The target is a cytochrome c domain-containing protein from Acidobacteriota, possibly a single domain of it: MVALAPALSGARAEEASVEHGKYLVEHVARCPECHTPRTESGELDRSRWMKGATLMALPIISPRDAYRKSPDLSSTSPLWSRWGEDGVERFLQTARNPRGNHADPPMPTYTLNAEDAQAIVAYLRTLP

The starting design is a 64-residue helical minibinder: SLTQEVYRLLNEVAREPDDRRKRRKARENLRALERLAREGDQFSQSMAEWAREQLERYLRERAQ

Co-folded model of the target and the binder:
Amino acid sequence: MVALAPALSGARAEEASVEHGKYLVEHVARCPECHTPRTESGELDRSRWMKGATLMALPIISPRDAYRKSPDLSSTSPLWSRWGEDGVERFLQTARNPRGNHADPPMPTYTLNAEDAQAIVAYLRTLP
Amino acid sequence: SLTQEVYRLLNEVAREPDDRRKRRKARENLRALERLAREGDQFSQSMAEWAREQLERYLRERAQ
Repeated sequence: MVALAPALSGARAEEASVEHGKYLVEHVARCPECHTPRTESGELDRSRWMKGATLMALPIISPRDAYRKSPDLSSTSPLWSRWGEDGVERFLQTARNPRGNHADPPMPTYTLNAEDAQAIVAYLRTLP
Repeated sequence: SLTQEVYRLLNEVAREPDDRRKRRKARENLRALERLAREGDQFSQSMAEWAREQLERYLRERAQ
């Protein structure tokens, strides 16, 4: 009989996943760069963390490109009802939303593995 | 930050009213974006590539 390695308890595994997701969001995927507004000094606005932002790129060709906005990624975002956690996880793995549409630039094309995508979602769901 | 640098490079072009100067600035800033992409991580490459596409599209589609 093969002995299985001990697993973390459910609460401790969730906390570890959230901490991993925070690291990925802040230091690898760098979601706040576009999904968090900036203060007047140019720093990320901690009071609006991951609440979505107006992108500061002005249109070069067409005014229809003006004032693009990044979505709210916090736990209260309508994103969760529109796509579900599974949809967001798959988007982080495949760059495709539940309708099959590819990530709309400037949103990067992430191809994260399932564990990392799940960790990011776990972290985002903790954000007020 | 990298995002602010990318926005600055794009917005210098967007704000230029003279078409000839705008095209020149777009070419110059395209080279700056290429350097940022080479020196950055995967996020920086993605941002720089997005910005390069904006300038490249403008240069292709420059209408008089």

The site consists mostly of loops. It includes a charged patch at target R30, E33 and R38, a largely hydrophobic stretch from target M56 to S62, and a proline-rich segment from target P105 to P108. All effects on binding are estimated from computed structures, and neither the structures nor the effects have been checked by experiment.

Each round makes replacements in the template, the best design so far. Residues belong to the binder unless marked as the target's.

## Round 1

Problem: What does L10P/A14V/R57Y do to the starting design?

Solution: It is predicted to impair binding. In the template, L10 grazes target A57 and I60, A14 rests on target L58 and I60, and R57 meets target I61. The variant cannot be placed reliably. Proline may disrupt helix 1, but its effect cannot be separated from the others.

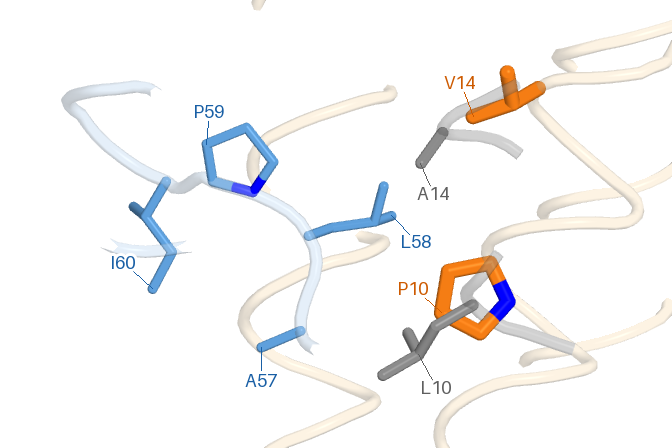
A14V and L10P are shown near target A57 to I60, with old side chains gray, new ones orange and target residues blue. Throughout, dashed lines are the polar contacts of just the one model drawn; some don't hold up in repeat predictions, and the text doesn't count them.

## Round 2

Problem: How does L10D, in helix 1, fare alone?

Solution: The variant is expected to be a weaker binder. Leucine lightly touches target A57 and I60, while the aspartate variant has no dependable pose. In this setting, the carboxylate may lose water without finding polar partners.

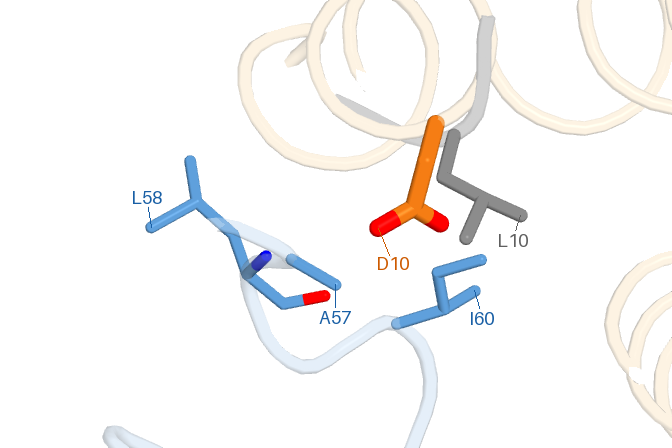
L10D is overlaid on the template's pose beside target A57, L58 and I60.

## Round 3

Problem: Does reversing a charge in helix 3 with E53R matter?

Solution: Predicted binding hardly changes, so the template stays. E53 has no lasting partner, whereas R53 forms a salt bridge with target D104 and lies against target P105. Q42 also reaches target Y110, and S46 hydrogen-bonds to the backbone of target M107. However, R57 comes close to target R64, and their like charges may offset the gains.

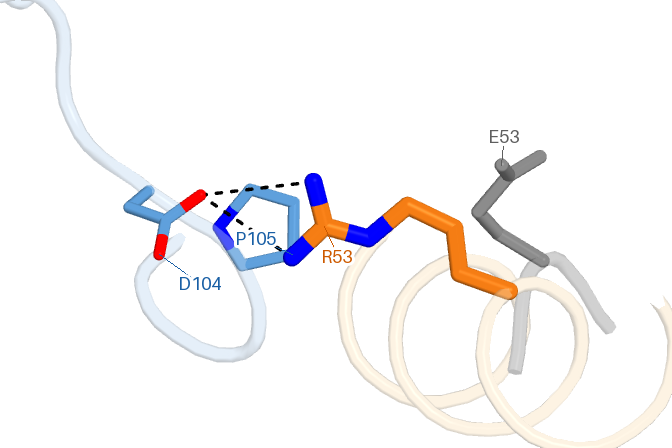
E53R appears with target D104 and P105.

## Round 4

Problem: What follows from Y7W/V13L/D41E?

Solution: The combination is predicted to destabilize the complex. In the template, Y7 lies along target L55, M56 and A57, V13 brushes target I60, and loop residue D41 pairs with target R30. Each replacement enlarges its side chain, so crowding is plausible, but there is no trustworthy pose to show it.

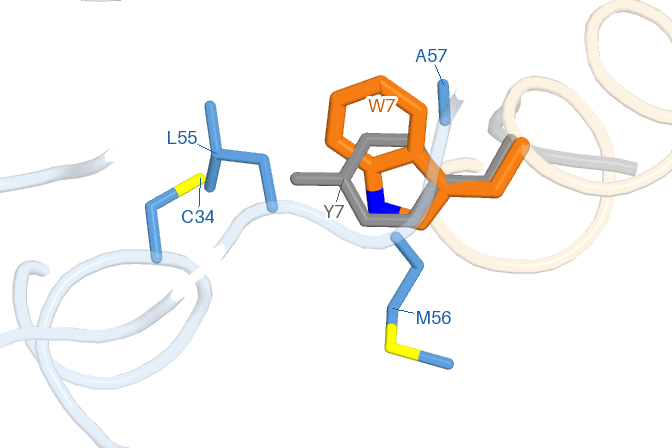
Y7W is drawn with target C34, L55, M56 and A57.

## Round 5

Problem: What happens when Y7F removes a hydroxyl from helix 1?

Solution: The replacement is predicted to be harmless, though it is not kept. F7 still covers target M56 and A57 but leaves target L55, and W50 loses touch with target A57. The hydroxyl appears dispensable.

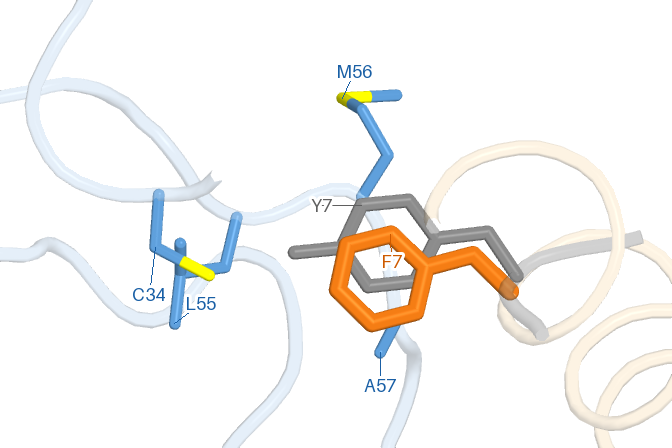
Y7F is shown beside target C34, L55, M56 and A57.

## Round 6

Problem: How does S46H, in helix 3, affect the design?

Solution: The variant is predicted to bind far better and becomes the template. Serine only rests against target P108. Histidine keeps that contact and adds a hydrogen bond to the backbone of target P106. Its ring probably suits this segment because it can both lie against proline and reach a carbonyl. The gain comes even as Q4 loses target R38 and Y7 loses target L55.

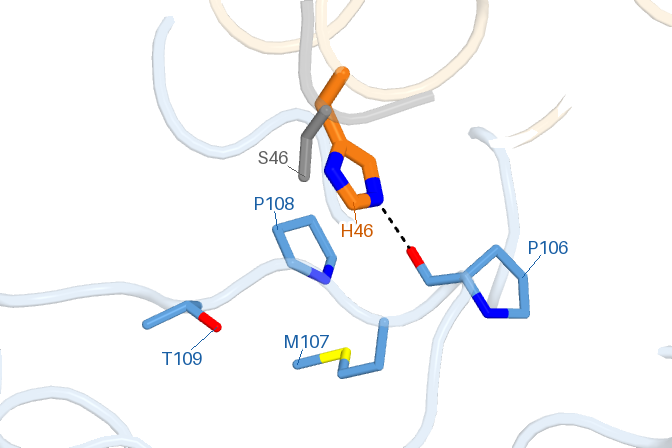
S46H is shown with target P106, M107, P108 and T109.

## Round 7

Problem: What is the effect of Y7F/L10F/Y58H?

Solution: The set is predicted to be harmful. F7 retains target M56 and A57, F10 presses more firmly than leucine on target A57 and I60, and Q4 regains target R38. In helix 3, H58 keeps target I60 but loses tyrosine's contact with target I61. Since Y7F is neutral in round 5, the cost may lie at position 10 or 58.

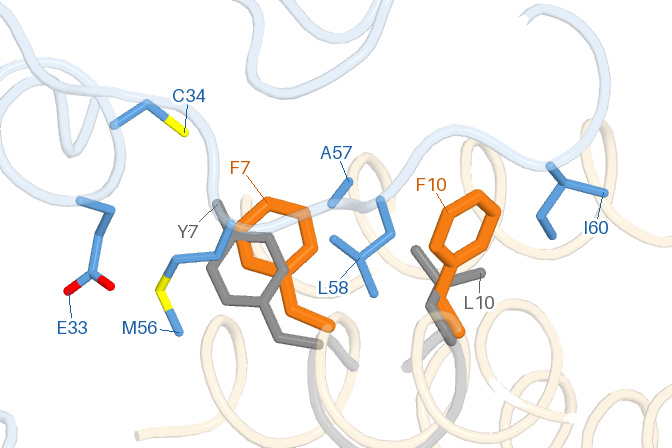
Y7F and L10F appear among target E33, C34, M56, A57, L58 and I60.

## Round 8

Problem: What does F43K do in helix 3?

Solution: It is predicted to impair binding severely. F43 sits against target R30, E33 and P108, linking the charged patch to the proline-rich segment, and the lysine variant has no reliable placement. Despite its charges, this spot seems to need a broad nonpolar face, and lysine may also repel target R30.

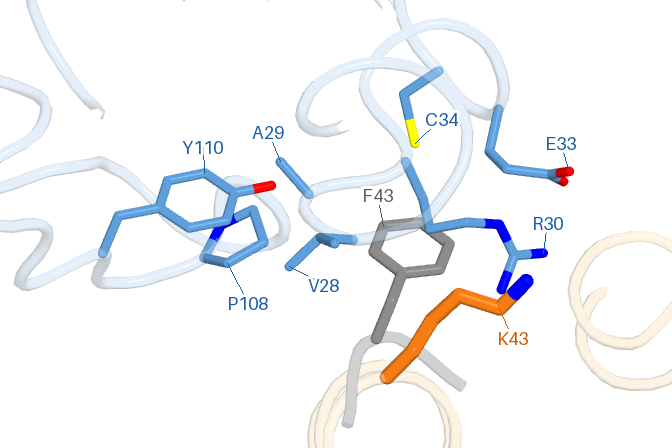
F43K is overlaid on the template's pose near target R30, E33, P108 and Y110.

## Round 9

Problem: How does Y7E/L55Y/E61Q compare with the template?

Solution: It is expected to be a weaker binder. E7 still meets target M56 and A57, Y55 stays on target I60, and Q61 engages target I61 more than E61 does. S1 and Q4 gain target R38 and T3 gains target E33, but F43 loses target P108 and W50 loses target A57. Those losses, or a charge on a nonpolar surface at position 7, may be responsible.

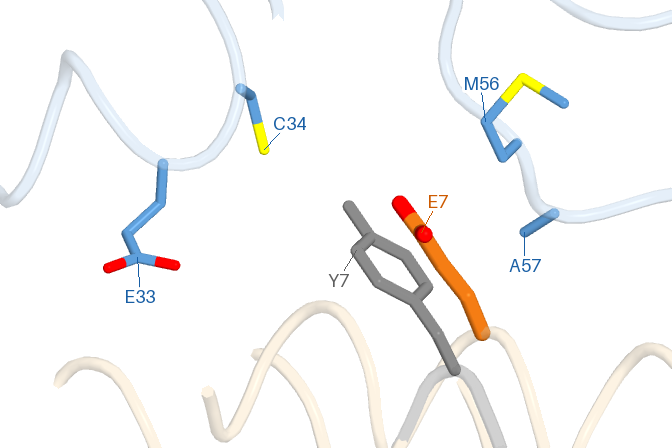
Y7E is drawn with target E33, C34, M56 and A57.

## Round 10

Problem: What results from F43A?

Solution: The variant is predicted to bind far worse. Alanine only skims target R30 and E33 and misses target P108. The binder shifts, bringing H46 onto target R30 and M47 onto target E33, while D41 loses its salt bridge and H46 leaves target P106 and P108. Together with F43K, this suggests that the phenyl ring holds its neighbors in position.

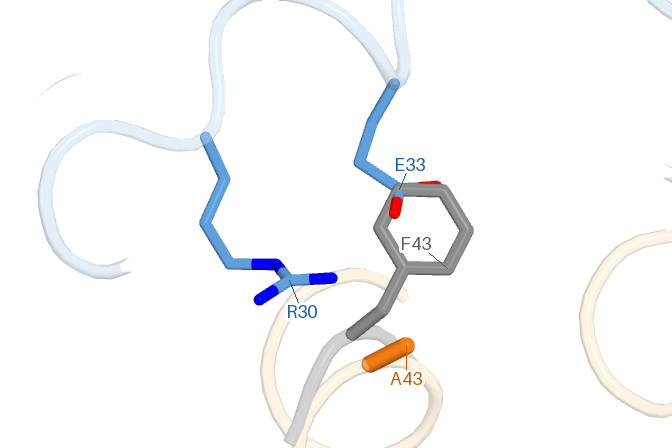
F43A is shown near target R30 and E33, with the old binder overlaid on the new pose.

## Round 11

Problem: Does E61V, late in helix 3, make a difference?

Solution: It is predicted to be neutral and is not carried forward. Glutamate and valine both just graze target I61, so this position probably contributes little.

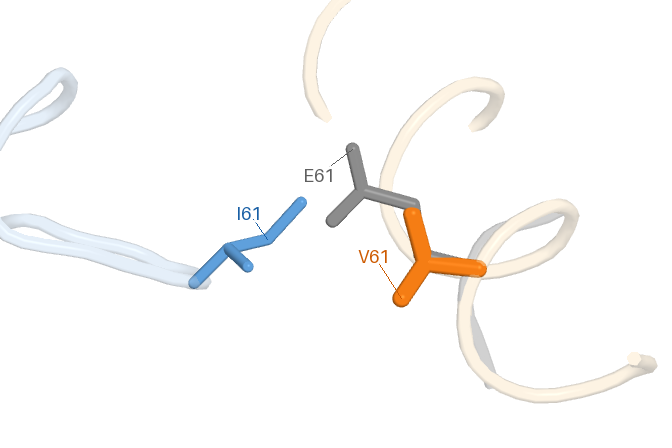
E61V appears beside target I61.

## Round 12

Problem: What happens with S1D/L2A/L10D?

Solution: The trio is predicted to stabilize the complex and enters the template. S1 and L2 have no steady partners, whereas D1 forms a salt bridge with target R38, despite lying against like-charged target E33, and A2 brushes target R30 and E33. D10 replaces leucine's glancing contacts by nestling against target L58, I60 and I61 and hydrogen-bonding to the backbone of the last two.

T3 and Q4 gain contacts with target E33 and R38, respectively, while N11 loses its hydrogen bonds to target M56 and L58. L10D alone is predicted to be harmful in round 2, so aspartate may find its backbone partners only with help from D1, A2 or the earlier S46H.

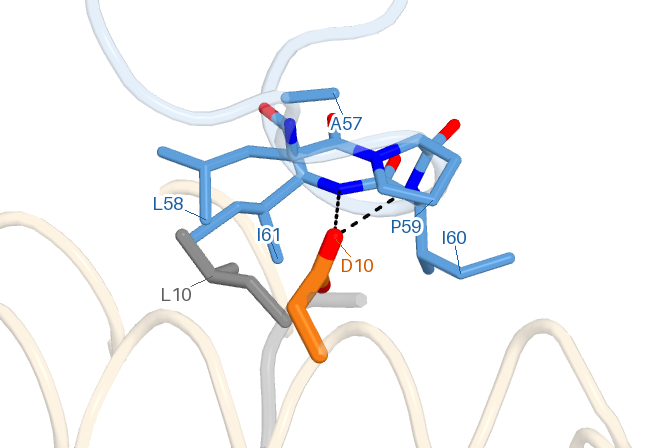
L10D is shown along target A57 to I61.

## Round 13

Problem: How does the design respond to W50S, in helix 3?

Solution: It is expected to be a much weaker binder. Tryptophan spans target L58, I61, S62 and P106, joining two loops of the site. Serine is presumably too small to fill that space, and no convincing pose emerges.

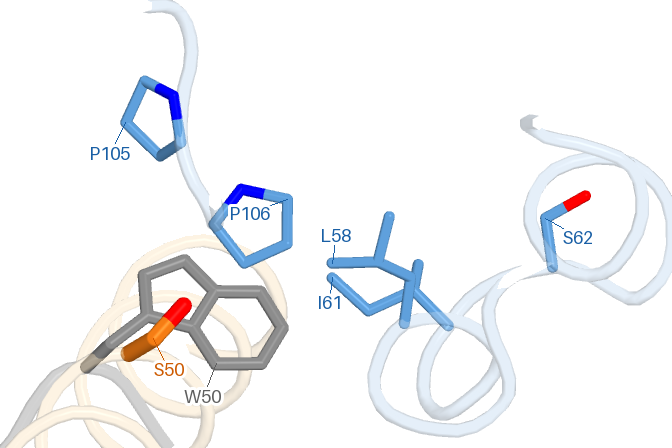
W50S is drawn among target L58, I61, S62, P105 and P106.

## Round 14

Problem: What does Q4Y do, early in helix 1?

Solution: It is predicted to improve binding and is kept. Glutamine touches target R38 and G42 and hydrogen-bonds to the latter's backbone. Tyrosine instead lies against target G42 and M56. Covering glycine and methionine with a flat ring is apparently worth more than an exposed hydrogen bond.

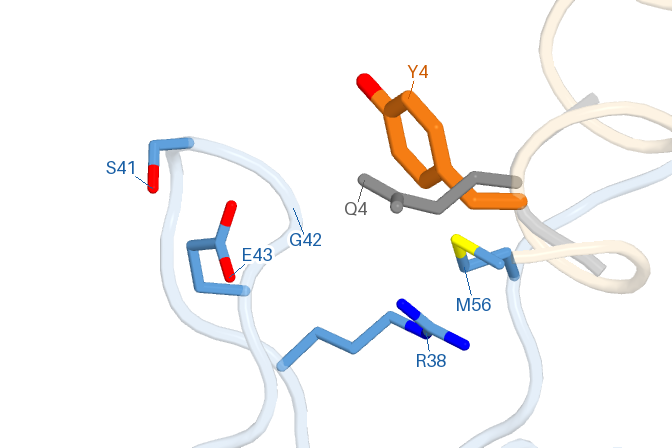
Q4Y appears with target R38, S41, G42, E43 and M56.

## Round 15

Problem: What comes of A51G, within helix 3?

Solution: It is predicted to destabilize the complex greatly. Both residues scarcely reach target I61, and W50 loses only target S62, so the contacts do not explain so large an effect. Glycine may loosen the helix that supports W50.

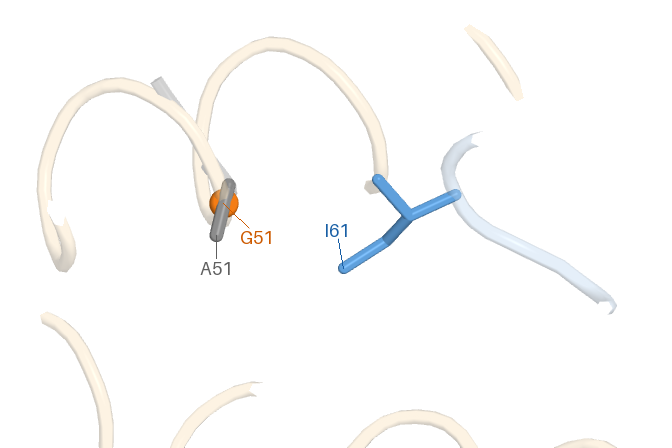
A51G is shown next to target I61.

## Round 16

Problem: How does V6Q/D10Y/H46R fare?

Solution: It is predicted to bind much worse and cannot be positioned with confidence. In the template, V6 lightly meets target L58 and I61, D10 bonds to the backbone of target I60 and I61, and H46 to that of target P106. Bulkier residues may break both backbone attachments, and glutamine adds polarity beside a hydrophobic surface, but no single replacement can be blamed.

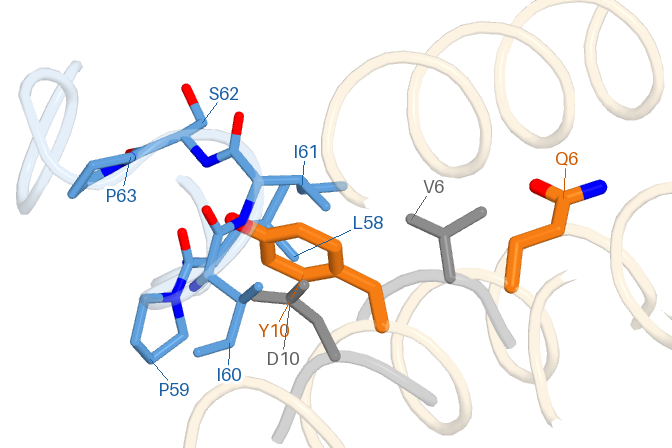
D10Y and V6Q are overlaid on the template's pose along target L58 to P63.

## The resulting design

The best design comes from round 14, carries S1D/L2A/Q4Y/L10D/S46H and is predicted to bind far better than the start: DATYEVYRLDNEVAREPDDRRKRRKARENLRALERLAREGDQFSQHMAEWAREQLERYLRERAQ

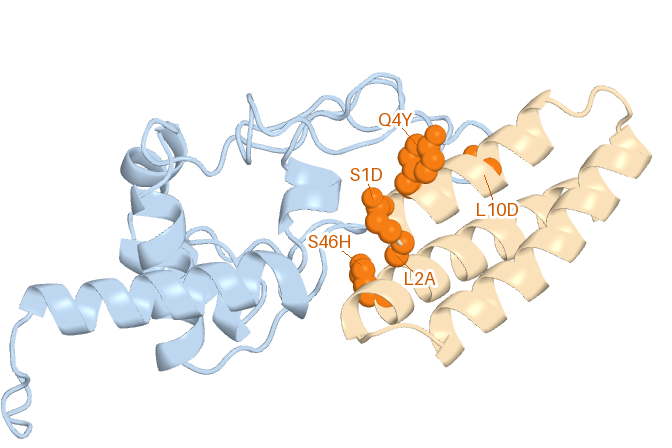
The final complex shows the target in pale blue and the binder in pale orange, with side chains that differ from the start as orange spheres.

## What the target wants

The predictions favor three rings along helix 3: phenylalanine at 43 against target R30, E33 and P108, histidine at 46 bonded to the backbone of target P106, and tryptophan at 50 between the hydrophobic and proline-rich loops.

On helix 1, they favor tyrosine at 4 and accept tyrosine or phenylalanine at 7, both positions lying against target M56. Aspartate at 10 bonds to the backbone of target I60 and I61, but is favored only in the company of D1, A2 and H46. In the binder's loops, D1 and D41 pair with target R38 and R30.

The predictions argue against stripping the rings from 43 or 50 and against glycine at 51, and proline within helix 1 is suspect. Peripheral replacements such as E53R and E61V offer little predicted benefit, even when one adds a salt bridge.